# Fitting a minibinder to a putative restriction endonuclease

The surface this binder covers is a mixture of loops, short stretches of strand and part of a helix, with nonpolar side chains set among acidic and basic ones. It belongs to a putative restriction endonuclease from Micromonosporaceae, and the sequence shown may be a single domain.

Target sequence: MLRSAAHDAGLHVLEAVNVRVGPARIPIPDLVITTEIDFDELVVDASAVRLVCEILSPSNADTDRVLKRHYYASAGIPWFLLADPKDGTLQLFALDGSEYRAHSAGAPGSPLQLTEPVVVSIDPQELLPPR

The starting design, a 94-residue minibinder, meets it with strands: RNREVRLRLHGYLIEIEMRTIPPDAPDAVTRLRVRIYGPDGRLLHEASTDVPAPEVADVDAMVHELSPDRLQVDIEVARPDGTIETYRFTFDLQ

The predicted pose of the binder on its target:
């Protein structure tokens, strides 16, 4: 659903892609939606990235995700999505100035309604690893 | 868990492996390994360390381009209690 909706909007969904967020800094989000592909460098500049998604660890976790969230916000990435495999929830954040603010959520039986960067209803199962 | 990352910078290929190595031993480890290949495909650098697998709740990597000739890879290991240990690998690419 998400990949086909992005394709219809002229966007690309990429997994495990390196994102340059500053002159020296290249995090590796779990999933990105981007306007550009650079298969030769395997690095996408943050200005082309419309959304990043991080899939939380099943463990107790999340100092790392707070730091990456800051890097993505500082680079101007307009949408940040957290997927929690423990309970199947999604949290969508919108960039507001230099920080992300909670925007909307999804759960099993209550899909996330994404309107940007593409219009689609996201069932959390679509973002969990297959099998 | 396992993550493998590849990227190219200035013609060099950087491979980062964060892999739990099973299974015939009673104590699995998570291997954190960086390999750098030159533009001609030759292996120029390799560094690794092993962390006992029960101490690893999550792994994540970030690449820092310190200069066109110097690269740093930070691998952050989250422990089950939420503390973070950073393993830093620095390479001169010349």
């Amino acid at each position: 659903m998400l990949r086909s909706a992005a394709h219809d909007a002229g966007l690309h969904v990429l997994e495990a892609v390196n994102v340059r967020v500053g002159p020296a800094r290249i995090p590796i989000p779990d999933l990105v939606i981007t306007t550009e592909i650079d298969f030769d460098e395997l690095v996408v500049d943050a200005s082309a990235v419309r959304l990043v998604c991080e899939i939380l660890s099943p463990s107790n976790a999340d100092t790392d995700r707070v730091l990456k969230r800051h890097y993505y916000a500082s680079a101007g990435i307009p949408w940040f999505l957290l997927a929690d495999p423990k309970d199947g929830t999604l949290q969508l954040f919108a960039l507001d100035g230099s920080e992300y603010r909670a925007h909307s959520a999804g759960a099993p039986g209550s899909p996330l309604q994404l309107t940007e960067p593409v219009v689609v209803s996201i069932d959390p199962q679509e973002l969990l690893p297959p099998r | 868990r396992n993550r493998e990352v590849r990227l190219r910078l200035h013609g060099y290929l950087i491979e980062i492996e964060m892999r739990t190595i099973p299974p015939d031993a009673p104590d699995a480890v998570t291997r954190l390994r960086v390999r750098i290949y030159g533009p001609d495909g030759r292996l120029l650098h390799e560094a690794s360390t092993d962390v006992p697998a029960p101490e690893v709740a999550d792994v994540d990597a970030m690449v820092h381009e310190l200069s066109p000739d110097r690269l740093q890879v930070d691998i952050e290991v989250a422990r089950p209690d939420g503390t973070i240990e950073t393993y830093r690998f620095t390479f001169d690419l010349q």

Every structure and binding effect described here is a computed prediction, however plausible, and none has been measured. Each mutant is made from the running best and compared with it.

## The Asp64 and Glu41 loops

E76S alters the binder's sixth strand, where Glu76 presses against the target's Asp64, acid against acid. The mutant scores far above the starting design and becomes the running best. Ser76 forms a hydrogen bond with Asp64, and relief from the charge repulsion probably explains much of the gain.

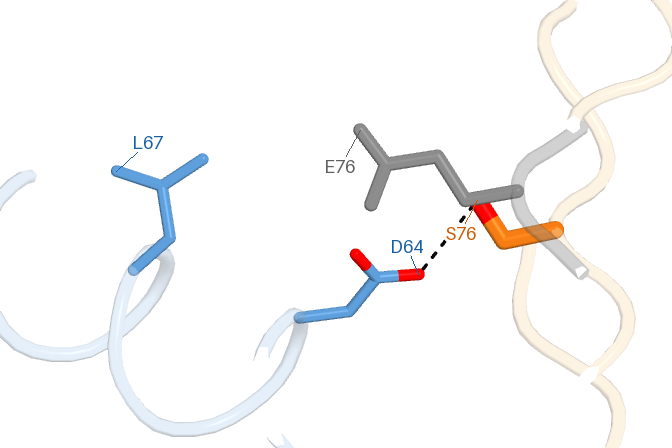
E76S near the target's Asp64 and Leu67, with the old side chain gray, the new one orange and target residues blue. Throughout, dashed lines are the polar contacts of just the one model drawn; a bond that most other predictions lack is treated as absent in the text.

R8Y lies in the binder's first strand, where Arg8 rests on the target's Glu41 and shares a backbone hydrogen bond with it. This mutant ranks lower. Tyrosine keeps those contacts and reaches the target's Leu42, while the binder's Ser76 loses its hydrogen bond. Giving up a positive charge beside an acidic loop may outweigh the added packing.

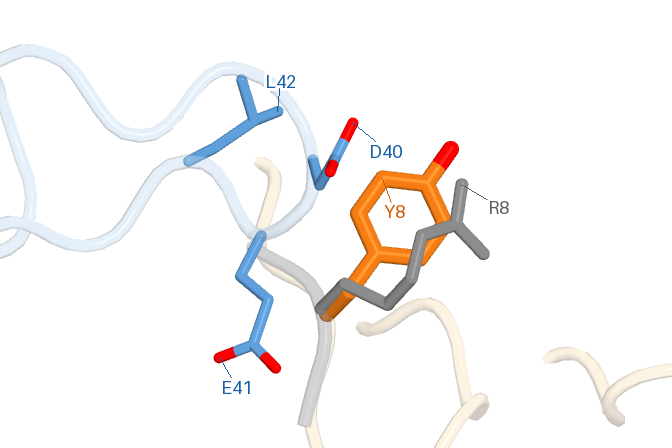
R8Y with the target's Asp40, Glu41 and Leu42.

R8M replaces the same arginine, still lying against the target's Glu41. It too scores below the running best. Methionine preserves the backbone bond and touches the target's Asp40 and Glu41, but the binder's Arg1 loses a salt bridge to the target's Asp30. Both neutral replacements fall short, which suggests that this loop prefers a basic neighbour.

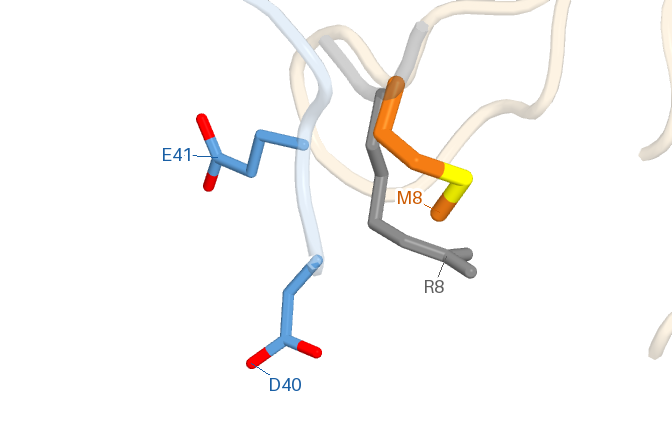
R8M beside the target's Asp40 and Glu41.

## Along the binder's fifth and sixth strands

A78P changes a sixth-strand alanine that sits against the target's Ala61. The mutant ranks far lower, and the prediction cannot place it reliably on the target. Proline lacks a backbone amide hydrogen and restricts the chain's angles, so it probably distorts the strand.

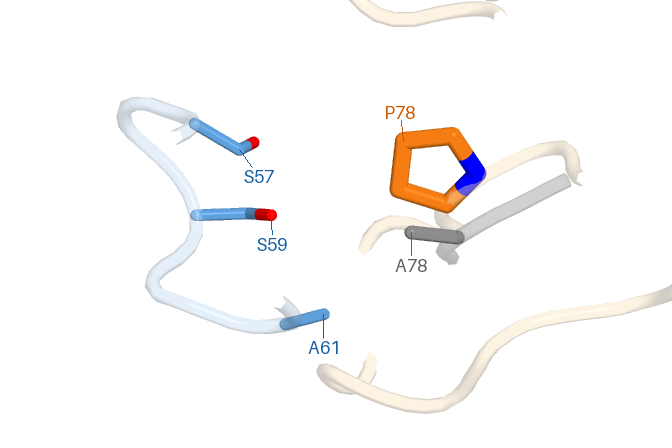
A78P with the target's Ser57, Ser59 and Ala61.

A57P is in the fifth strand, where the binder's Ala57 only grazes the target's Ser57 and Ser59. It scores below the running best. The proline makes no consistent contact, and the binder's Arg1 draws away from the target's Asp30 and Arg65. With so little direct contact to lose, backbone strain is a likely cause.

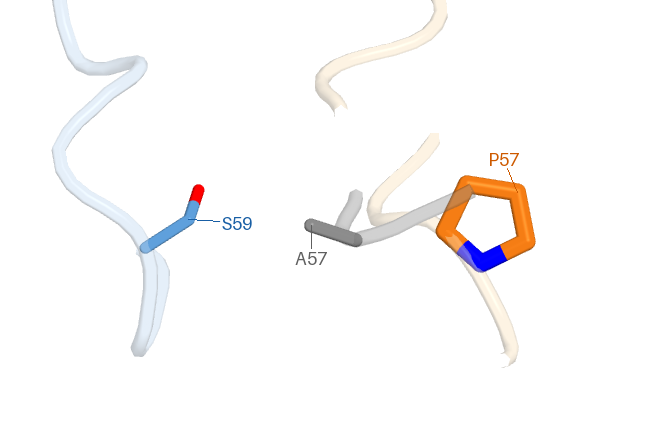
A57P near the target's Ser59.

Farther along that strand, E65Y removes a glutamate that forms a salt bridge with the target's Arg20 and a backbone hydrogen bond with its Ala24. The result ranks far lower, with no dependable binding arrangement. Tyrosine cannot supply the negative charge, and its ring may be too bulky here.

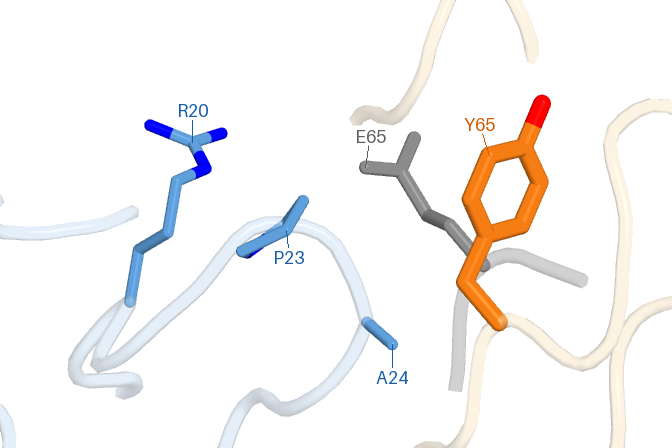
E65Y with the target's Arg20, Pro23 and Ala24.

## The patch around Ile26 and Val43

L7I reshapes the binder's Leu7, which nestles against the target's Asn18, Ile26 and Val43. The mutant scores below the running best. Isoleucine touches the same residues, though the binder's Arg1 loses its salt bridge to the target's Asp30, and both Arg1 and Arg3 move away from the target's Arg65. Branching next to the backbone may shift how the strand sits.

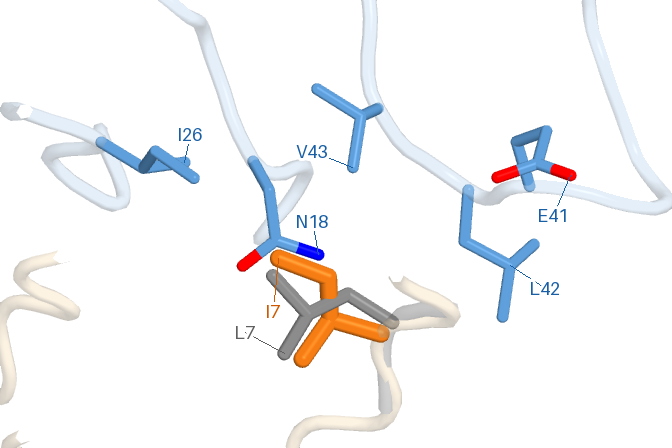
L7I among the target's Asn18, Ile26, Glu41, Leu42 and Val43.

L7M exchanges that leucine for an unbranched side chain on the same patch. It ranks higher and is carried forward. Methionine has the same neighbours, but the binder's Asp58 now touches the target's Asp62 and hydrogen-bonds to the backbone and side chain of its Thr63. A longer nonpolar side chain may let the whole binder settle differently. The binder's Ser76 loses its hydrogen bond along the way, so that bond appears dispensable.

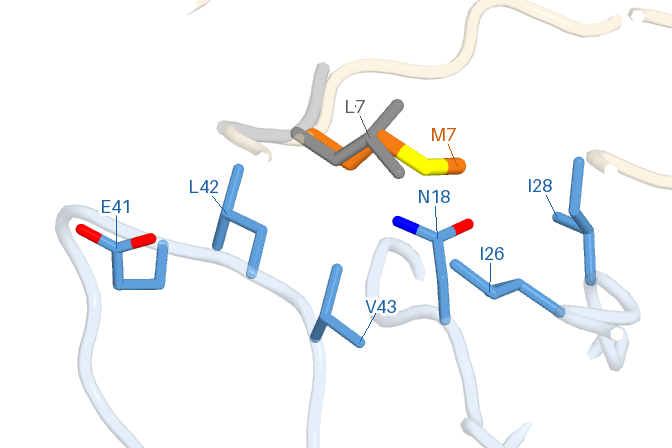
L7M with the target's Asn18, Ile26, Ile28 and Val43.

M7S shortens the binder's new methionine, which covers the target's Asn18, Ile26 and Val43. This mutant scores far below the running best, and its position on the target becomes uncertain. A small polar serine presumably leaves the nonpolar surface unfilled.

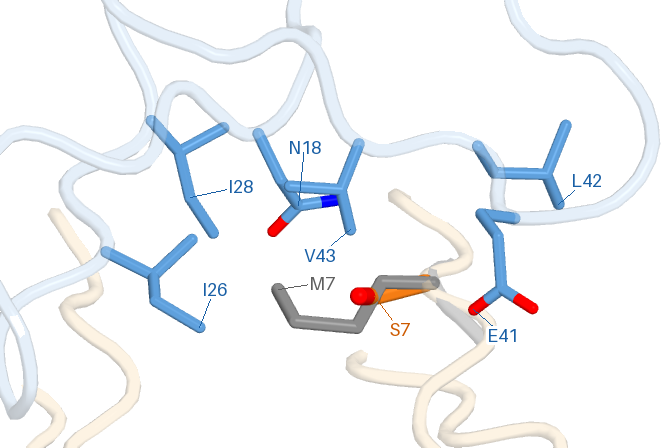
M7S with the target's Asn18, Ile26, Ile28 and Val43.

## Facing Lys68 and Arg20

D60F replaces a fifth-strand aspartate that touches the target's Thr63 and Lys68 and forms salt bridges with its Arg65 and Lys68. It ranks far lower, and no convincing complex emerges. Phenylalanine probably crowds the site while depriving these basic helix residues of an acidic partner.

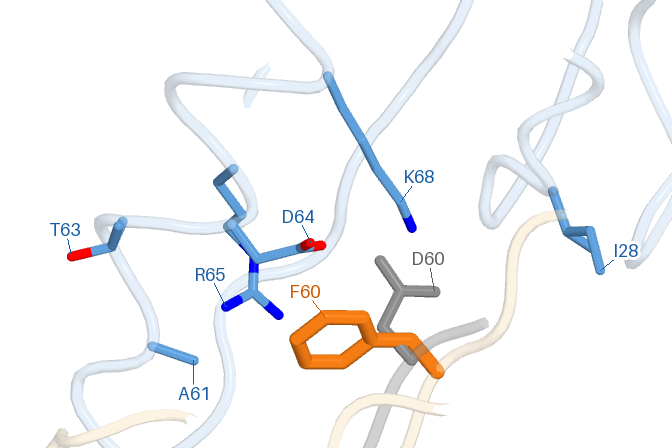
D60F near the target's Thr63, Arg65 and Lys68.

E65D trims one methylene from the binder's Glu65, the partner of the target's Arg20 and Ala24. The mutant scores above the running best and takes its place. Aspartate retains the salt bridge and the backbone hydrogen bond, and now also fits closely against both residues. The shorter acid seems to deliver the same charge more snugly.

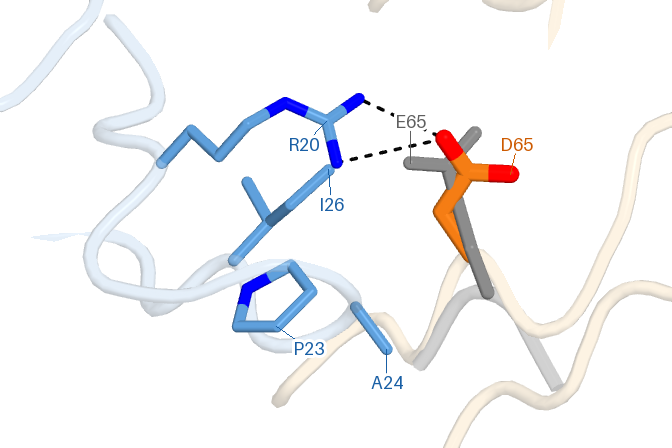
E65D with the target's Arg20, Pro23, Ala24 and Ile26.

D60R reverses the charge of the binder's Asp60, which now touches the target's Thr63, pairs with its Lys68 and lies near its Glu54. The mutant ranks far lower. Arginine does form salt bridges with the target's Asp30 and Glu54 and a hydrogen bond to its Ile55 backbone, but it also brings positive charge close to Lys68. Elsewhere the binder's Ile84 reaches the target's Ala61, and the binder's Asp58 leaves the target's Asp62. The new bonds apparently cannot repay the lost lysine pairing and the extra bulk.

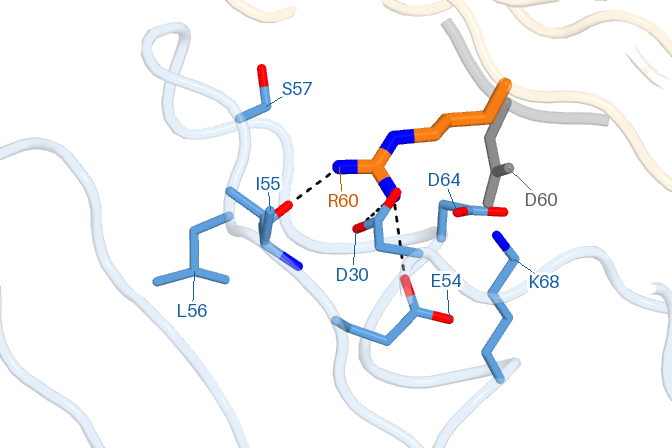
D60R among the target's Asp30, Glu54, Ile55 and Lys68.

## Around Ile26 and Ile28

M7F puts a ring where the binder's Met7 meets the target's Asn18, Ile26 and Val43. It scores about level with the running best, so methionine stays. Phenylalanine trades Ile26 for the target's Leu42, and the binder's Arg6 loses its backbone hydrogen bond to Asn18. The patch seems to accept large nonpolar side chains of more than one shape.

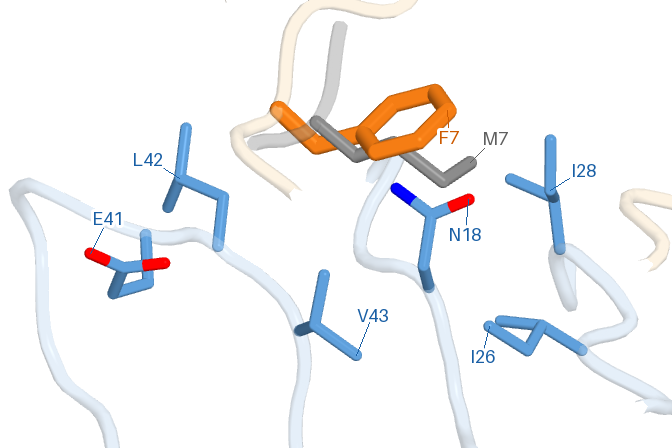
M7F with the target's Asn18, Ile26, Leu42 and Val43.

A61L enlarges the binder's Ala61, a fifth-strand residue that just brushes the target's Ile28. This one ranks lower. Leucine makes fuller contact with Ile28 and the binder's Met62 reaches the target's Ile26, while the binder's Arg3 loses its salt bridge to the target's Asp30. The added bulk may nudge the strands out of place, though the contacts do not settle the cause.

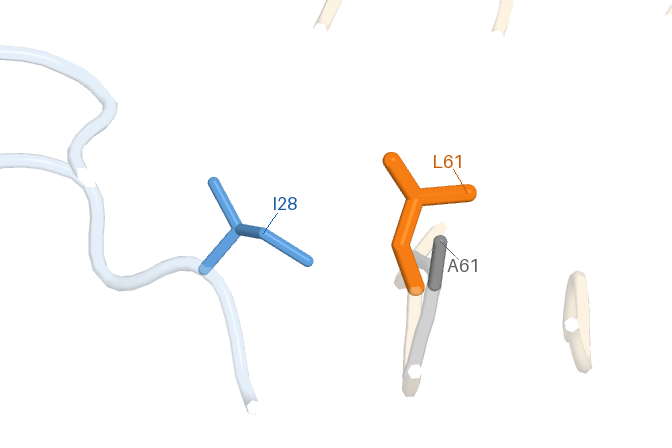
A61L beside the target's Ile28.

M7H offers a different ring in place of the methionine lying on the target's Asn18, Ile26 and Val43. It scores far below the running best and cannot be placed on the target with any certainty. Since phenylalanine is tolerated, histidine's polarity is a likelier problem than its size.

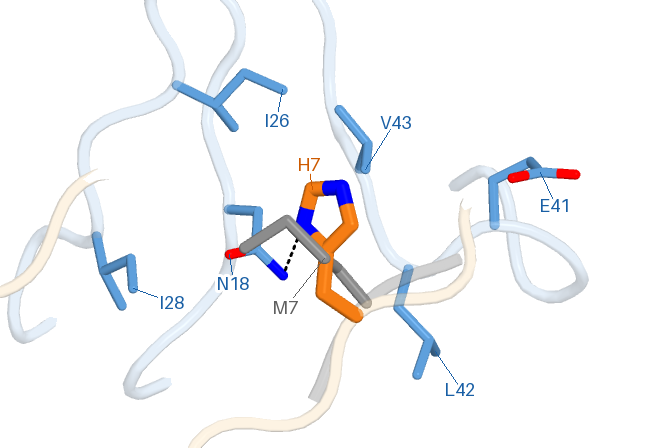
M7H with the target's Asn18, Ile26, Leu42 and Val43.

## The helix and its neighbouring loops

D60E lengthens the binder's acid that sits against the target's Thr63 and pairs with its Lys68. The mutant ranks lower. Glutamate bridges to both Arg65 and Lys68 of the target and remains near its Glu54, but it leaves Thr63, and the binder's Asp58 and Ala78 lose their packing against the target's Asp62. Keeping the charge seems to soften the loss compared with phenylalanine or arginine, yet length evidently matters too.

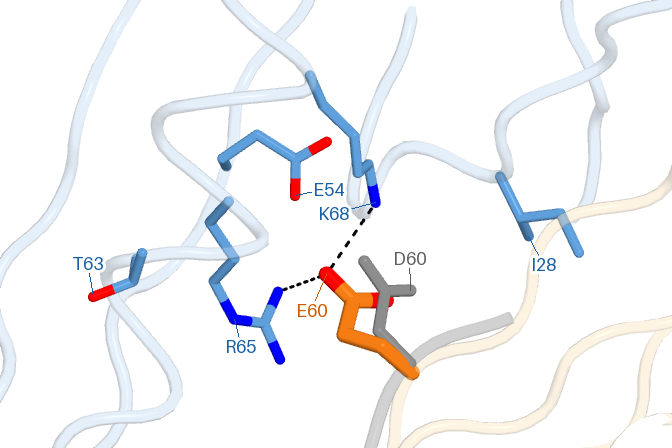
D60E with the target's Glu54, Thr63, Arg65 and Lys68.

R3E reverses a charge in the binder's first strand. Arg3 hydrogen-bonds to the backbone of the target's Ile28 and pairs with its Asp30, but also lies near its Arg65 and Lys68. The mutant ranks about the same and is not kept. Glutamate finds no lasting partner, and the binder's Met7 slips off the target's Ile26. Arginine's attractions and repulsions may roughly cancel.

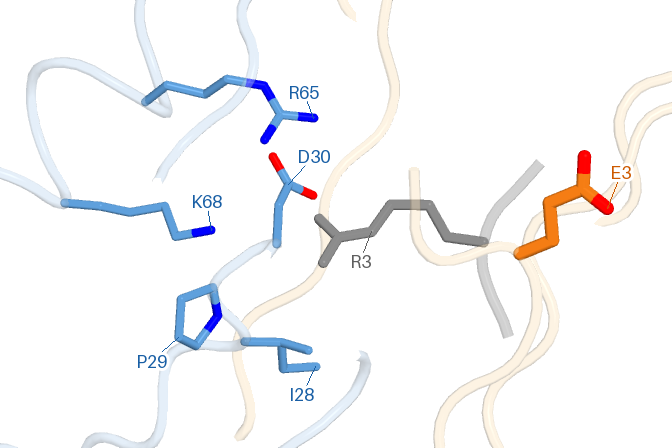
R3E near the target's Ile28, Asp30, Arg65 and Lys68.

A57S adds a hydroxyl to the binder's Ala57, which by now has a backbone hydrogen bond to the target's Ser57 and touches its Ala61. It scores on a par with the running best, and alanine remains. Serine keeps the backbone bond and exchanges the Ala61 contact for a hydrogen bond to the target's Ser59, while the binder's Arg1 approaches the target's Arg65. The new bond may simply replace one with water.

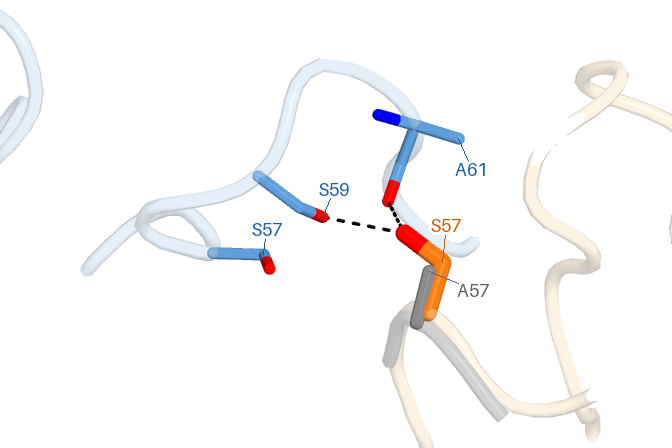
A57S with the target's Ser57, Ser59 and Ala61.

M62I changes the binder's Met62, which stretches across the target's Arg25, Pro27 and Tyr71. The ranking is essentially unchanged, so methionine is retained. Isoleucine gives up Arg25 but still covers Pro27 and Tyr71, suggesting that these rings are the more important partners.

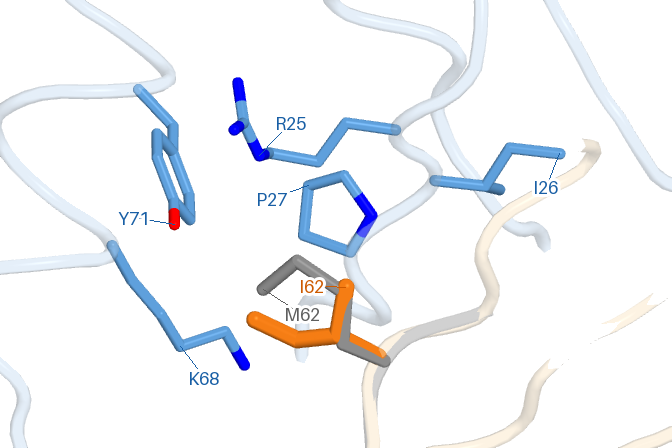
M62I with the target's Arg25, Pro27 and Tyr71.

## The interface as a whole

The overall best design carries L7M + E65D + E76S. It ranks far higher than the starting design, and its interface is predicted with confidence.

Final sequence: RNREVRMRLHGYLIEIEMRTIPPDAPDAVTRLRVRIYGPDGRLLHEASTDVPAPEVADVDAMVHDLSPDRLQVDISVARPDGTIETYRFTFDLQ

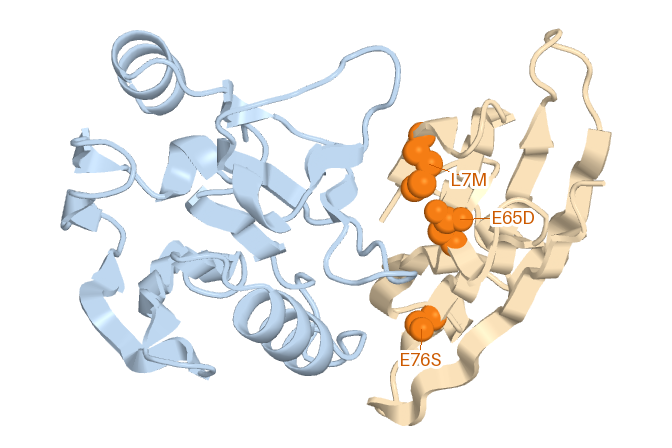
The final complex, with the target pale blue, the binder pale orange and the side chains that differ from the start as orange spheres.

In the models, backbone hydrogen bonds link the binder's Arg8, Val63 and Asp65 to the target's Glu41, Ile26 and Ala24, respectively. On that framework, the predictions favor a large nonpolar side chain at binder position 7, over the target's Val43 and its neighbours. Methionine or phenylalanine suits it, whereas serine and histidine cost a great deal. Position 62 takes either methionine or isoleucine against the target's Pro27 and Tyr71.

The predictions also favor short acids at binder positions 60 and 65, facing the target's Lys68 and Arg20. Beside the target's Asp64, position 76 does much better with a small neutral serine than with glutamate, and next to the acidic Asp40 and Glu41, position 8 does best with arginine. Positions 3 and 57 leave some latitude.

For stronger predicted binding, avoid proline at binder positions 57 and 78, aromatic rings at 60 and 65, a positive charge at 60 and extra bulk at 61. Several mutants gain contacts and still rank lower, so a new contact is worth having only if the rest of the interface can accommodate it.